# Fitting a minibinder to a Pedobacter DUF5615 protein

The surface that the binder covers on its target, a DUF5615 domain-containing protein from Pedobacter, is mostly helical and mixes aromatic and aliphatic side chains with polar and charged ones.

Target sequence: MNNWEIWTDTNISPIIAKWLSEYTNFKTKSSFSLNLHSVDDFTIFRMAQIKKNVIIISKDSDFKELIDWFGAPPKLILIKFGNCSNKLFWQKLEPKINSALEVLLNKKEEVNVISIT

Starting minibinder, 73 residues: MKIDLEKLDKEQLKRIIKESDKPNAYRALLYLYMYVKRNGKSEILEELKKIMRKNPDQFRKVWKEMIEEEEEQ

Predicted complex (target, then binder):
Amino acid sequence: MNNWEIWTDTNISPIIAKWLSEYTNFKTKSSFSLNLHSVDDFTIFRMAQIKKNVIIISKDSDFKELIDWFGAPPKLILIKFGNCSNKLFWQKLEPKINSALEVLLNKKEEVNVISIT
Amino acid sequence: MKIDLEKLDKEQLKRIIKESDKPNAYRALLYLYMYVKRNGKSEILEELKKIMRKNPDQFRKVWKEMIEEEEEQ
């Protein structure tokens, strides 16, 4: 049930990936730990499609466009709140993340993209 | 025939589609889309998206084939 892993985009601090790994039941990797911090969104998306069970967390709507074109996987949590400290970022993310993950992984209704505001 | 990416326009895109074998044309357009998106040429990107929207299933098929090729490596 937890063979999905979370990839956080370059614009999200690696400390958020650490906190996600501690707070959720999902293995969470930052783009820095994946050595993807200098790689374009298209290549990241292609690698996520090969891996299959990937949820991307990103501030960038380009991943939503790619899912609309080429389909899931990967799935996407799109962060809509603006730039802020890591503490404030986590305060906004933490209360919503587990329910967002449950919705994305619900097999009865296929939801591929959730925005968190 | 060589494609000048700095001078790429709508008429060149139509010519590429017409002059390529159909499977090769869709693959070439996907590589061009990747290049244009990476290099931030927004006007050309919108024209490419219009072309891709006319045959979306063909581009999805080619994309799936490319992913399957990489899985086998």
């Amino acid at each position: 049930m937890n063979n999905w892993e979370i990839w956080t985009d370059t614009n999200i601090s690696p400390i958020i990936a650490k906190w996600l790994s501690e707070y959720t039941n999902f293995k969470t990797k930052s783009s820095f730990s994946l050595n993807l911090h200098s790689v374009d969104d298209f290549t990241i998306f292609r690698m996520a499609q090969i891996k299959k069970n990937v949820i991307i967390i990103s501030k960038d709507s380009d991943f939503k466009e790619l899912i609309d074109w080429f389909g899931a996987p990967p799935k996407l949590i799109l962060i809509k709140f603006g730039n802020c400290s890591n503490k404030l970022f986590w305060q906004k993310l933490e209360p919503k993340i587990n329910s967002a993950l449950e919705v994305l992984l619900n097999k009865k209704e296929e939801v591929n993209v959730i925005s968190i505001t | 025939m060589k494609i000048d990416l700095e001078k790429l326009d709508k008429e060149q895109l139509k010519r590429i589609i017409k002059e390529s074998d159909k499977p090769n044309a869709y693959r070439a357009l996907l590589y061009l889309y990747m290049y244009v998106k990476r290099n931030g040429k927004s006007e050309i990107l919108e024209e490419l998206k219009k072309i891709m929207r006319k045959n979306p299933d063909q581009f999805r098929k080619v994309w799936k084939e490319m992913i399957e090729e990489e899985e086998e490596q």

All structures and binding outcomes described here are computed rather than measured. Each trial mutates the working design, the best binder so far, and is compared with it. Mutations carry forward only where stated.

## Trial 1: K37Y and K49H

The binder's Lys37 in helix 2 becomes tyrosine, and Lys49 in helix 3 becomes histidine. Neither lysine has assignable contacts, because the starting design cannot be placed reliably on the target. The modelled interface improves greatly, and the variant becomes the working design. Tyr37 lies against the target's Asp41, Phe42 and Leu66, and His49 against its Trp69. Rings probably suit these largely nonpolar partners better than flexible, charged lysines, although either mutation could dominate.

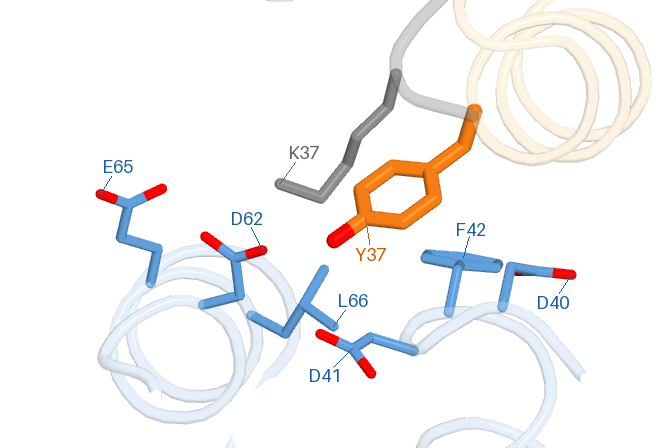
K37Y, with the old side chain gray, the new one orange and target residues, including Asp41, Phe42 and Leu66, blue. In every panel, a dashed line is a polar contact in that particular model; the description keeps to bonds found in a majority of the models.

## Trial 2: Y33F and E71R

Binder Tyr33 in helix 2 rests on target Phe42 and Phe70, while Glu71 in helix 4 touches target Ile50 and forms a salt bridge with Lys52. Predicted affinity decreases. Phe33 keeps both aromatic partners. Arg71 hydrogen-bonds to the target backbone at Gln49 and Ile50 but brings positive charge close to Lys52, a repulsion that may outweigh those bonds.

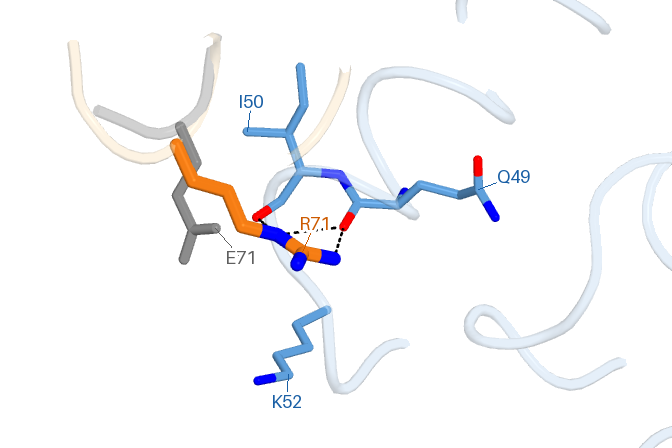
E71R beside target Gln49, Ile50 and Lys52.

## Trial 3: R60Q and I67L

In binder helix 4, Arg60 hydrogen-bonds to the backbone of target Asp68 and Trp69 and leans on Phe70; Ile67 sits against target Arg46, Gln49 and Ile50. The mutations are expected to reduce affinity. Leu67 retains the same partners, but the shorter Gln60 loses the bond to Asp68, a plausible cause.

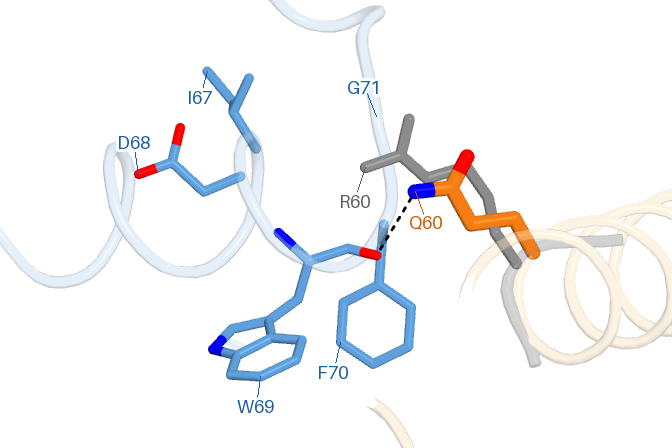
R60Q with target Asp68, Trp69 and Phe70.

## Trial 4: R38M and I67V

Binder Arg38 in helix 2 forms a salt bridge with target Asp40 but lies near the like-charged target Arg46, which binder Ile67 touches. The modelled interface deteriorates. Met38 meets Asp40 without pairing charges, and Val67 no longer reaches Arg46. New contacts from binder Trp63 and Lys64 apparently fail to compensate.

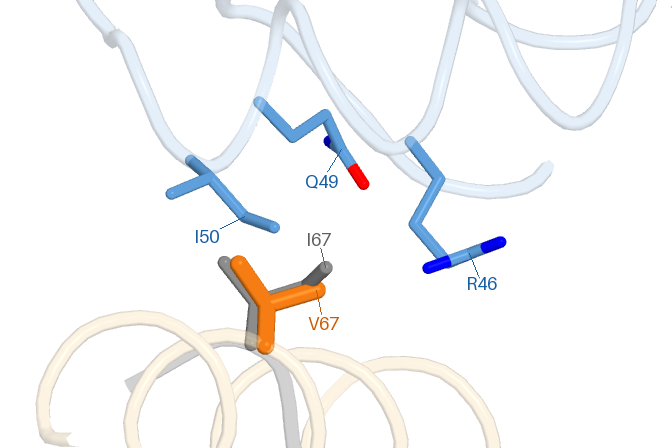
I67V beside target Arg46, Gln49 and Ile50.

## Trial 5: H49Y and M52E

His49 and Met52 in binder helix 3 both contact target Trp69, and Met52 also reaches Phe70. This pair is predicted to be strongly deleterious, leaving no dependable binding orientation. Pressing a carboxylate against aromatic rings is probably costly, since it must shed water, and the larger tyrosine may also fit poorly.

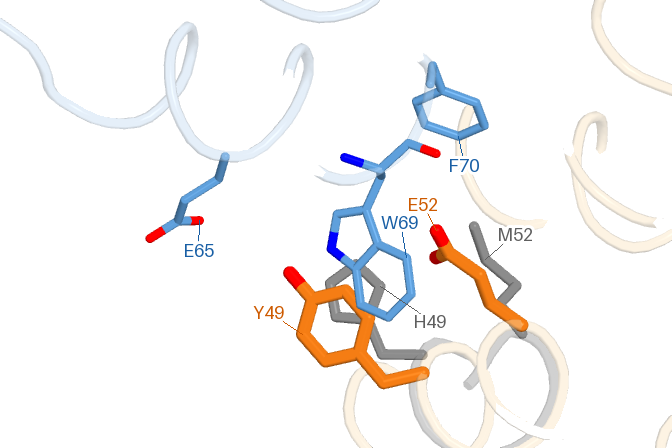
M52E and H49Y, overlaid on the earlier design's pose, near target Glu65, Trp69 and Phe70.

## Trial 6: M52W and R60L

Binder Met52 covers target Trp69 and Phe70, while Arg60 bonds to the adjoining target backbone. Predicted affinity decreases sharply. Trp52 contacts only Trp69, and Leu60 keeps Phe70 but has no side-chain hydrogen-bond donor. Hydrophobic bulk seems a poor substitute for methionine's flexibility and arginine's polar tip.

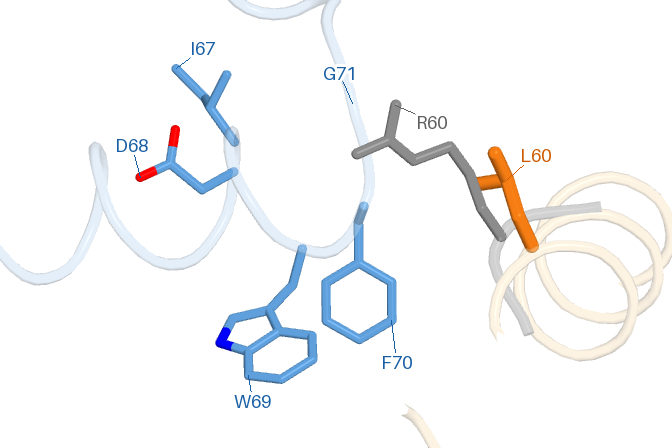
R60L with target Asp68, Trp69 and Phe70.

## Trial 7: R38A and E71A

Alanines replace binder Arg38 and Glu71, which form salt bridges with target Asp40 and Lys52, respectively. The change is expected to enhance affinity, and both mutations join the working design. Ala38 only grazes Asp40, and Ala71 scarcely reaches target Ile50. Relief of repulsion between Arg38 and target Arg46 may contribute, and exposed salt bridges often add little because water competes for the charges.

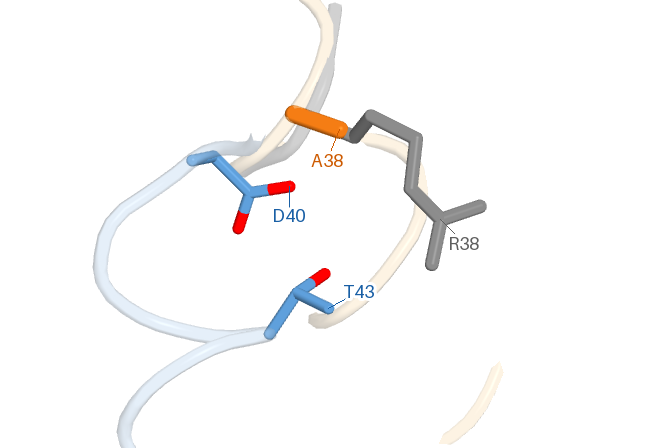
R38A beside target Asp40 and Thr43.

## Trial 8: A38R and I67M

Binder Ala38, in faint contact with target Asp40, reverts to arginine, and methionine replaces Ile67, which spans target Arg46, Gln49 and Ile50. The combination is predicted to be deleterious. Arg38 recovers both its salt bridge and its like-charged neighbour, Met67 touches only Arg46, and binder Tyr37 loses contact with Asp40. Renewed repulsion or thinner packing could be responsible.

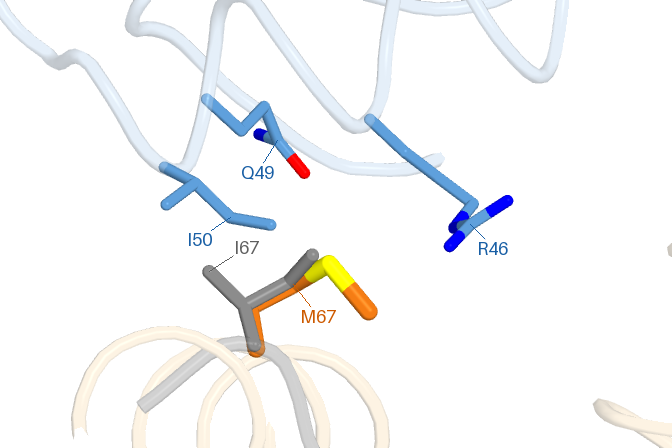
I67M with target Arg46, Gln49 and Ile50.

## Trial 9: Y33F and E70Q

Binder Tyr33 contacts target Phe42 and Phe70; Glu70 in helix 4 forms a salt bridge with target Arg46 and touches Ile50. The modelled interface deteriorates markedly. Phe33 keeps its partners, Gln70 exchanges the salt bridge for a hydrogen bond, and binder Tyr37 loses target Asp40. The missing charge is a likely cause, but Y33F also appears in trial 2, so the hydroxyl may matter too.

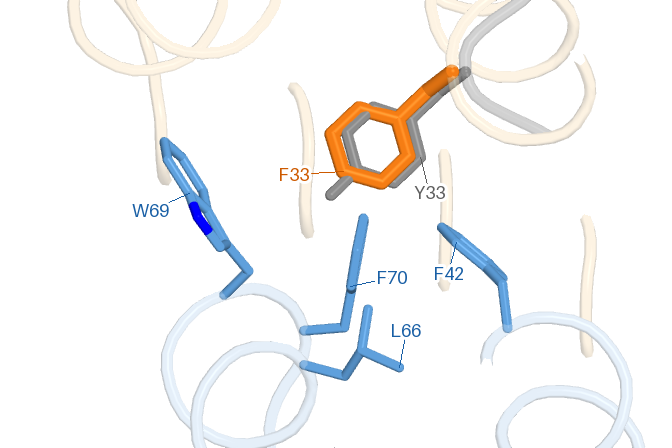
Y33F among target Phe42, Leu66, Trp69 and Phe70.

## Trial 10: L30I and R53S

Leu30 in binder helix 2 touches target Phe70, and Arg53 in helix 3 lies against target Trp69. With these replaced, predicted affinity decreases. Ile30 makes no lasting contact, and Ser53 hardly reaches Trp69. Elsewhere, binder Trp63 gains packing against target Gln49, while binder Ile67 loses target Arg46. Poorer coverage of the aromatic pair probably explains the decline.

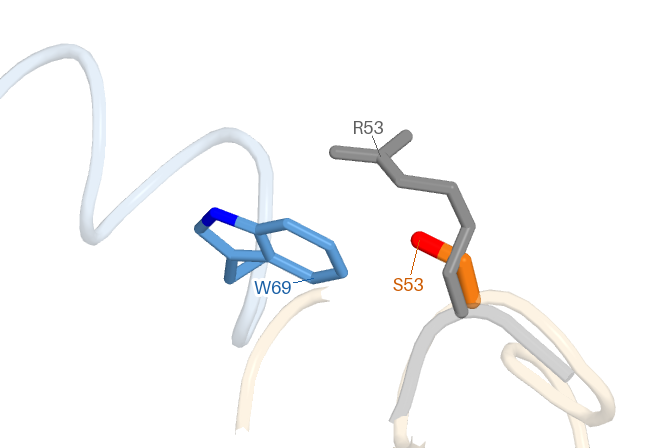
R53S beside target Trp69.

## Trial 11: R15E and W63L

Arg15 in binder helix 1 has no persistent target contact. Trp63 in helix 4 nestles against target Phe42, Arg46 and Phe70 and hydrogen-bonds to Gln49. The mutations are expected to reduce affinity substantially. Glu15 remains unengaged, while Leu63 keeps only the phenylalanines. Loss of the broad indole ring and its NH donor is the likelier cause, though the charge reversal could act indirectly.

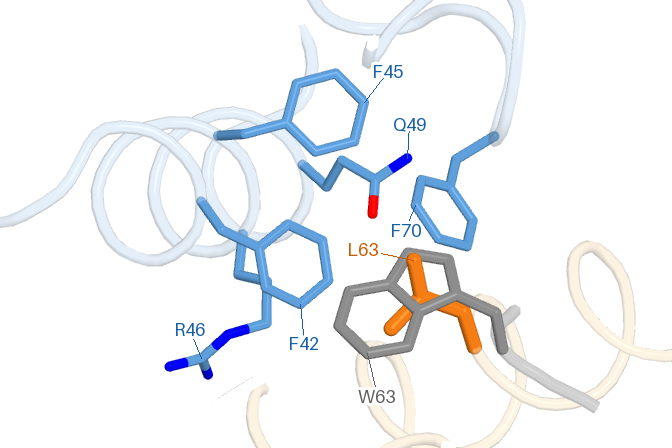
W63L among target Phe42, Arg46, Gln49 and Phe70.

## Trial 12: R60S and W63I

Binder Arg60 and Trp63 both touch target Phe70, and both donate hydrogen bonds across the interface. Predicted affinity decreases steeply, and the binder can no longer be positioned with confidence. Serine is presumably too short to reach the target backbone, while isoleucine offers neither tryptophan's flat face nor its donor.

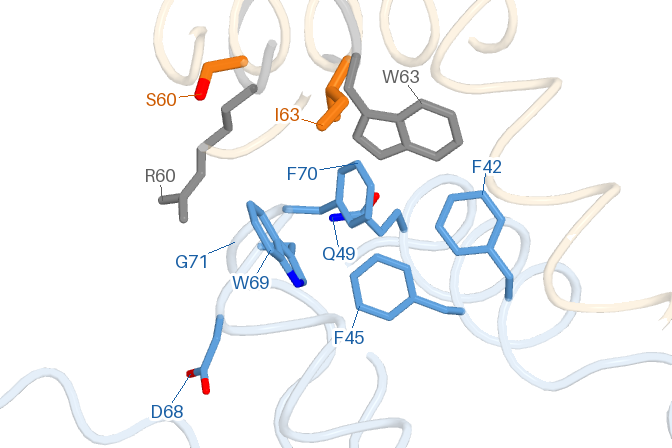
W63I and R60S, overlaid on the earlier design's pose, with target Phe42, Gln49, Asp68, Trp69 and Phe70.

## Trial 13: R53M and R60Q

Binder Arg53 rests on target Trp69, and Arg60 engages the target from Asp68 to Phe70. The modelled interface deteriorates. Met53 still touches Trp69, but Gln60 retains only the bond to that residue's backbone. As in trial 3, glutamine appears to lack arginine's reach, although neither trial isolates it.

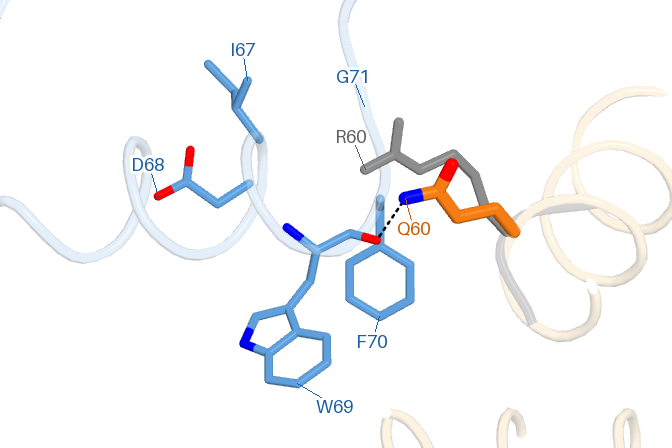
R60Q near target Asp68, Trp69 and Phe70.

## Trial 14: W63V and I67E

Binder Trp63 and Ile67, a helical turn apart, share target Arg46 and Gln49 as partners. Replacing them is predicted to be severely deleterious, and no trustworthy bound arrangement emerges. A small valine and a charged glutamate probably remove much of the nonpolar face that helix 4 presents.

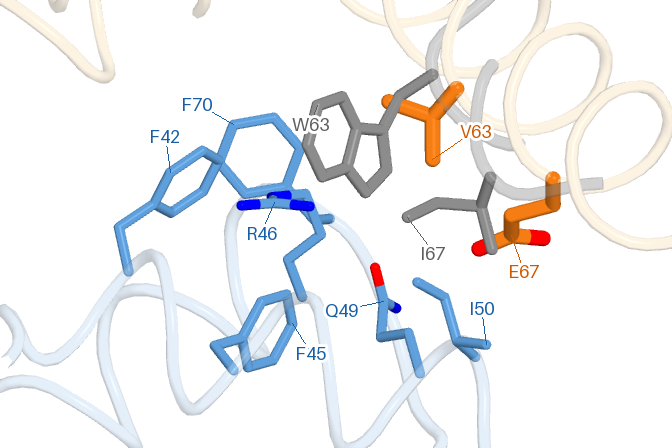
W63V and I67E, overlaid on the earlier design's pose, with target Phe42, Arg46, Gln49, Ile50 and Phe70.

## Trial 15: P56K and Q58E

Pro56 and Gln58 lie early in binder helix 4, and neither consistently touches the target. Predicted affinity increases, so both mutations enter the working design. Lys56 hydrogen-bonds to the backbone of target Asp68 and lies along Trp69, pairing an amino tip with a carbonyl and a hydrocarbon stem with a ring. This probably accounts for the gain, although Glu58, still off the interface, might help the helix itself.

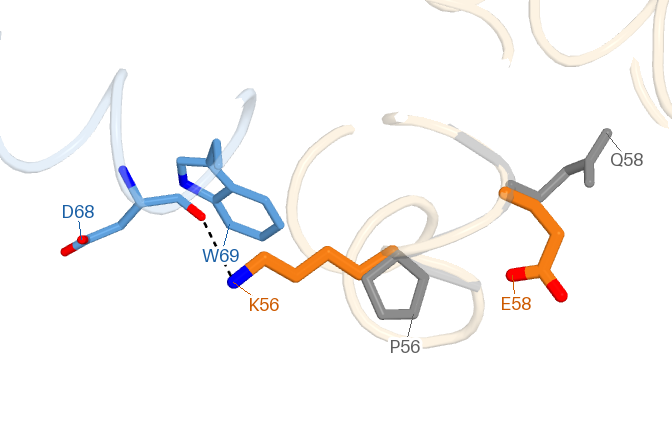
P56K and Q58E with target Asp68 and Trp69.

## Trial 16: Y37V and R53V

Binder Tyr37 covers target Asp40, Asp41 and Phe42, and Arg53 contacts target Trp69. With valine at both positions, the modelled interface deteriorates greatly. Val37 reaches only Phe42. Val53 keeps Trp69, but binder His49 loses it, and binder Arg60 slips off target Phe70. Short, β-branched valine likely covers too little surface and may also weaken the helices.

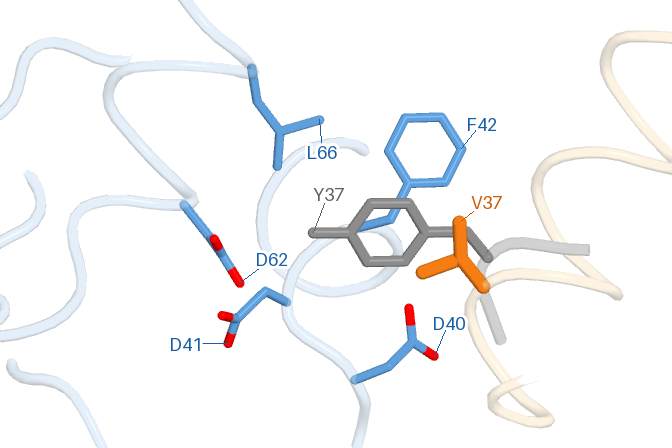
Y37V beside target Asp40, Asp41 and Phe42.

## Trial 17: E6K and K54E

These mutations reverse the charges of binder Glu6, in a loop, and Lys54, in helix 3, neither of which has a stable target partner. The swap is expected to reduce affinity. The new residues also stay off the target, so contacts do not explain the result.

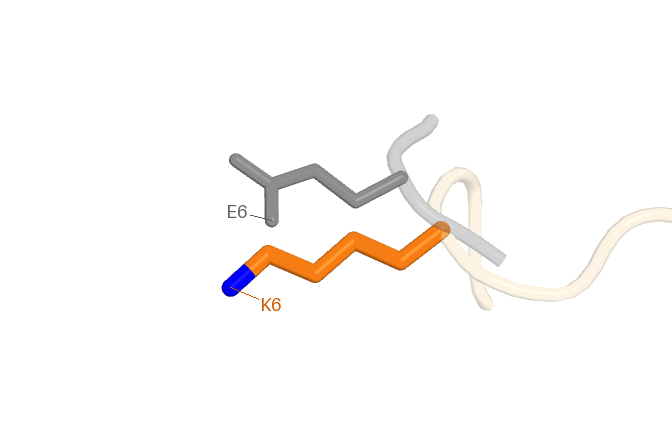
E6K, with no target residue close enough to be drawn.

## Trial 18: A28V and K64N

Ala28 in binder helix 2 and Lys64 in helix 4 make no sustained contact with the target. The pair is predicted to be neutral and is not kept. Val28 stays unengaged, Asn64 brushes target Phe70, and binder Glu68 gains a salt bridge with target Lys52. As in trial 7, pairing with this lysine seems to matter little.

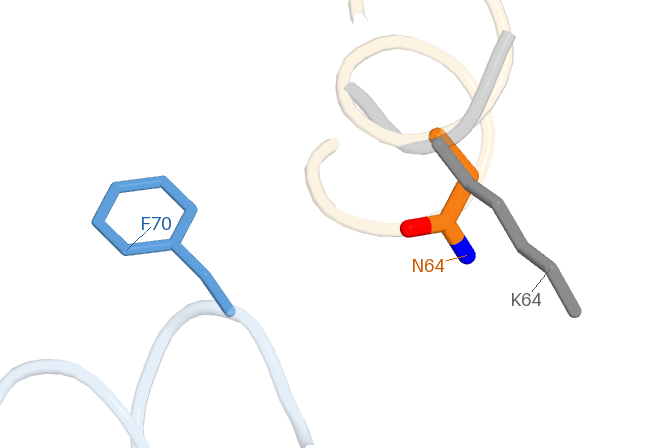
K64N beside target Phe70.

## The final design

The best design comes from trial 15 and carries K37Y, R38A, K49H, P56K, Q58E and E71A. Its interface is modelled with confidence, and its predicted affinity is far above that of the starting design.

Final sequence: MKIDLEKLDKEQLKRIIKESDKPNAYRALLYLYMYVYANGKSEILEELHKIMRKNKDEFRKVWKEMIEEEAEQ

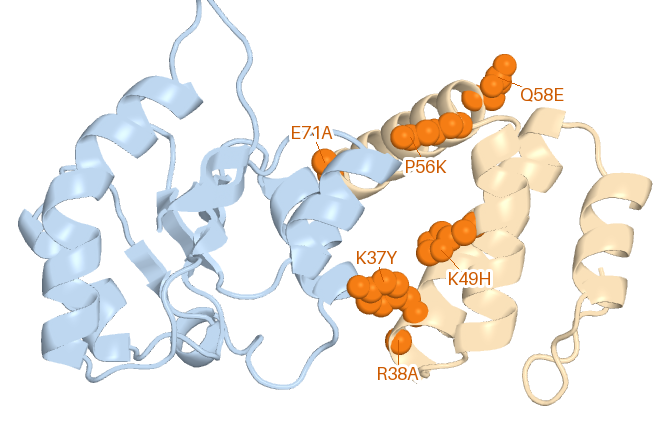
The final complex, with the target pale blue, the binder pale orange and side chains that differ from the start as orange spheres.

## What this target wants from a binder

The predictions favor broad coverage of the target's Phe42, Trp69 and Phe70. Binder helix 2 covers the phenylalanines with nonpolar Leu30 and Met34 and aromatic Tyr33 and Tyr37. Helix 3 meets Trp69 with a compact ring at 49, a flexible nonpolar chain at 52 and a long side chain at 53.

On binder helix 4, they favor long, positive donors, Lys56 and Arg60, directed at the target backbone around Asp68 and Trp69. Trp63 bridges the target's phenylalanines while bonding to its Gln49, Ile67 fits against target Arg46, Gln49 and Ile50, and acidic Glu70 complements Arg46.

Because the mutations come in pairs, individual preferences remain inferences. With that caution, the predictions argue against shrinking binder positions 37, 60 or 63, reshaping Ile67, placing carboxylates at 52 or 67, neutralizing Glu70, and bringing positive charge near the target's Arg46 or Lys52.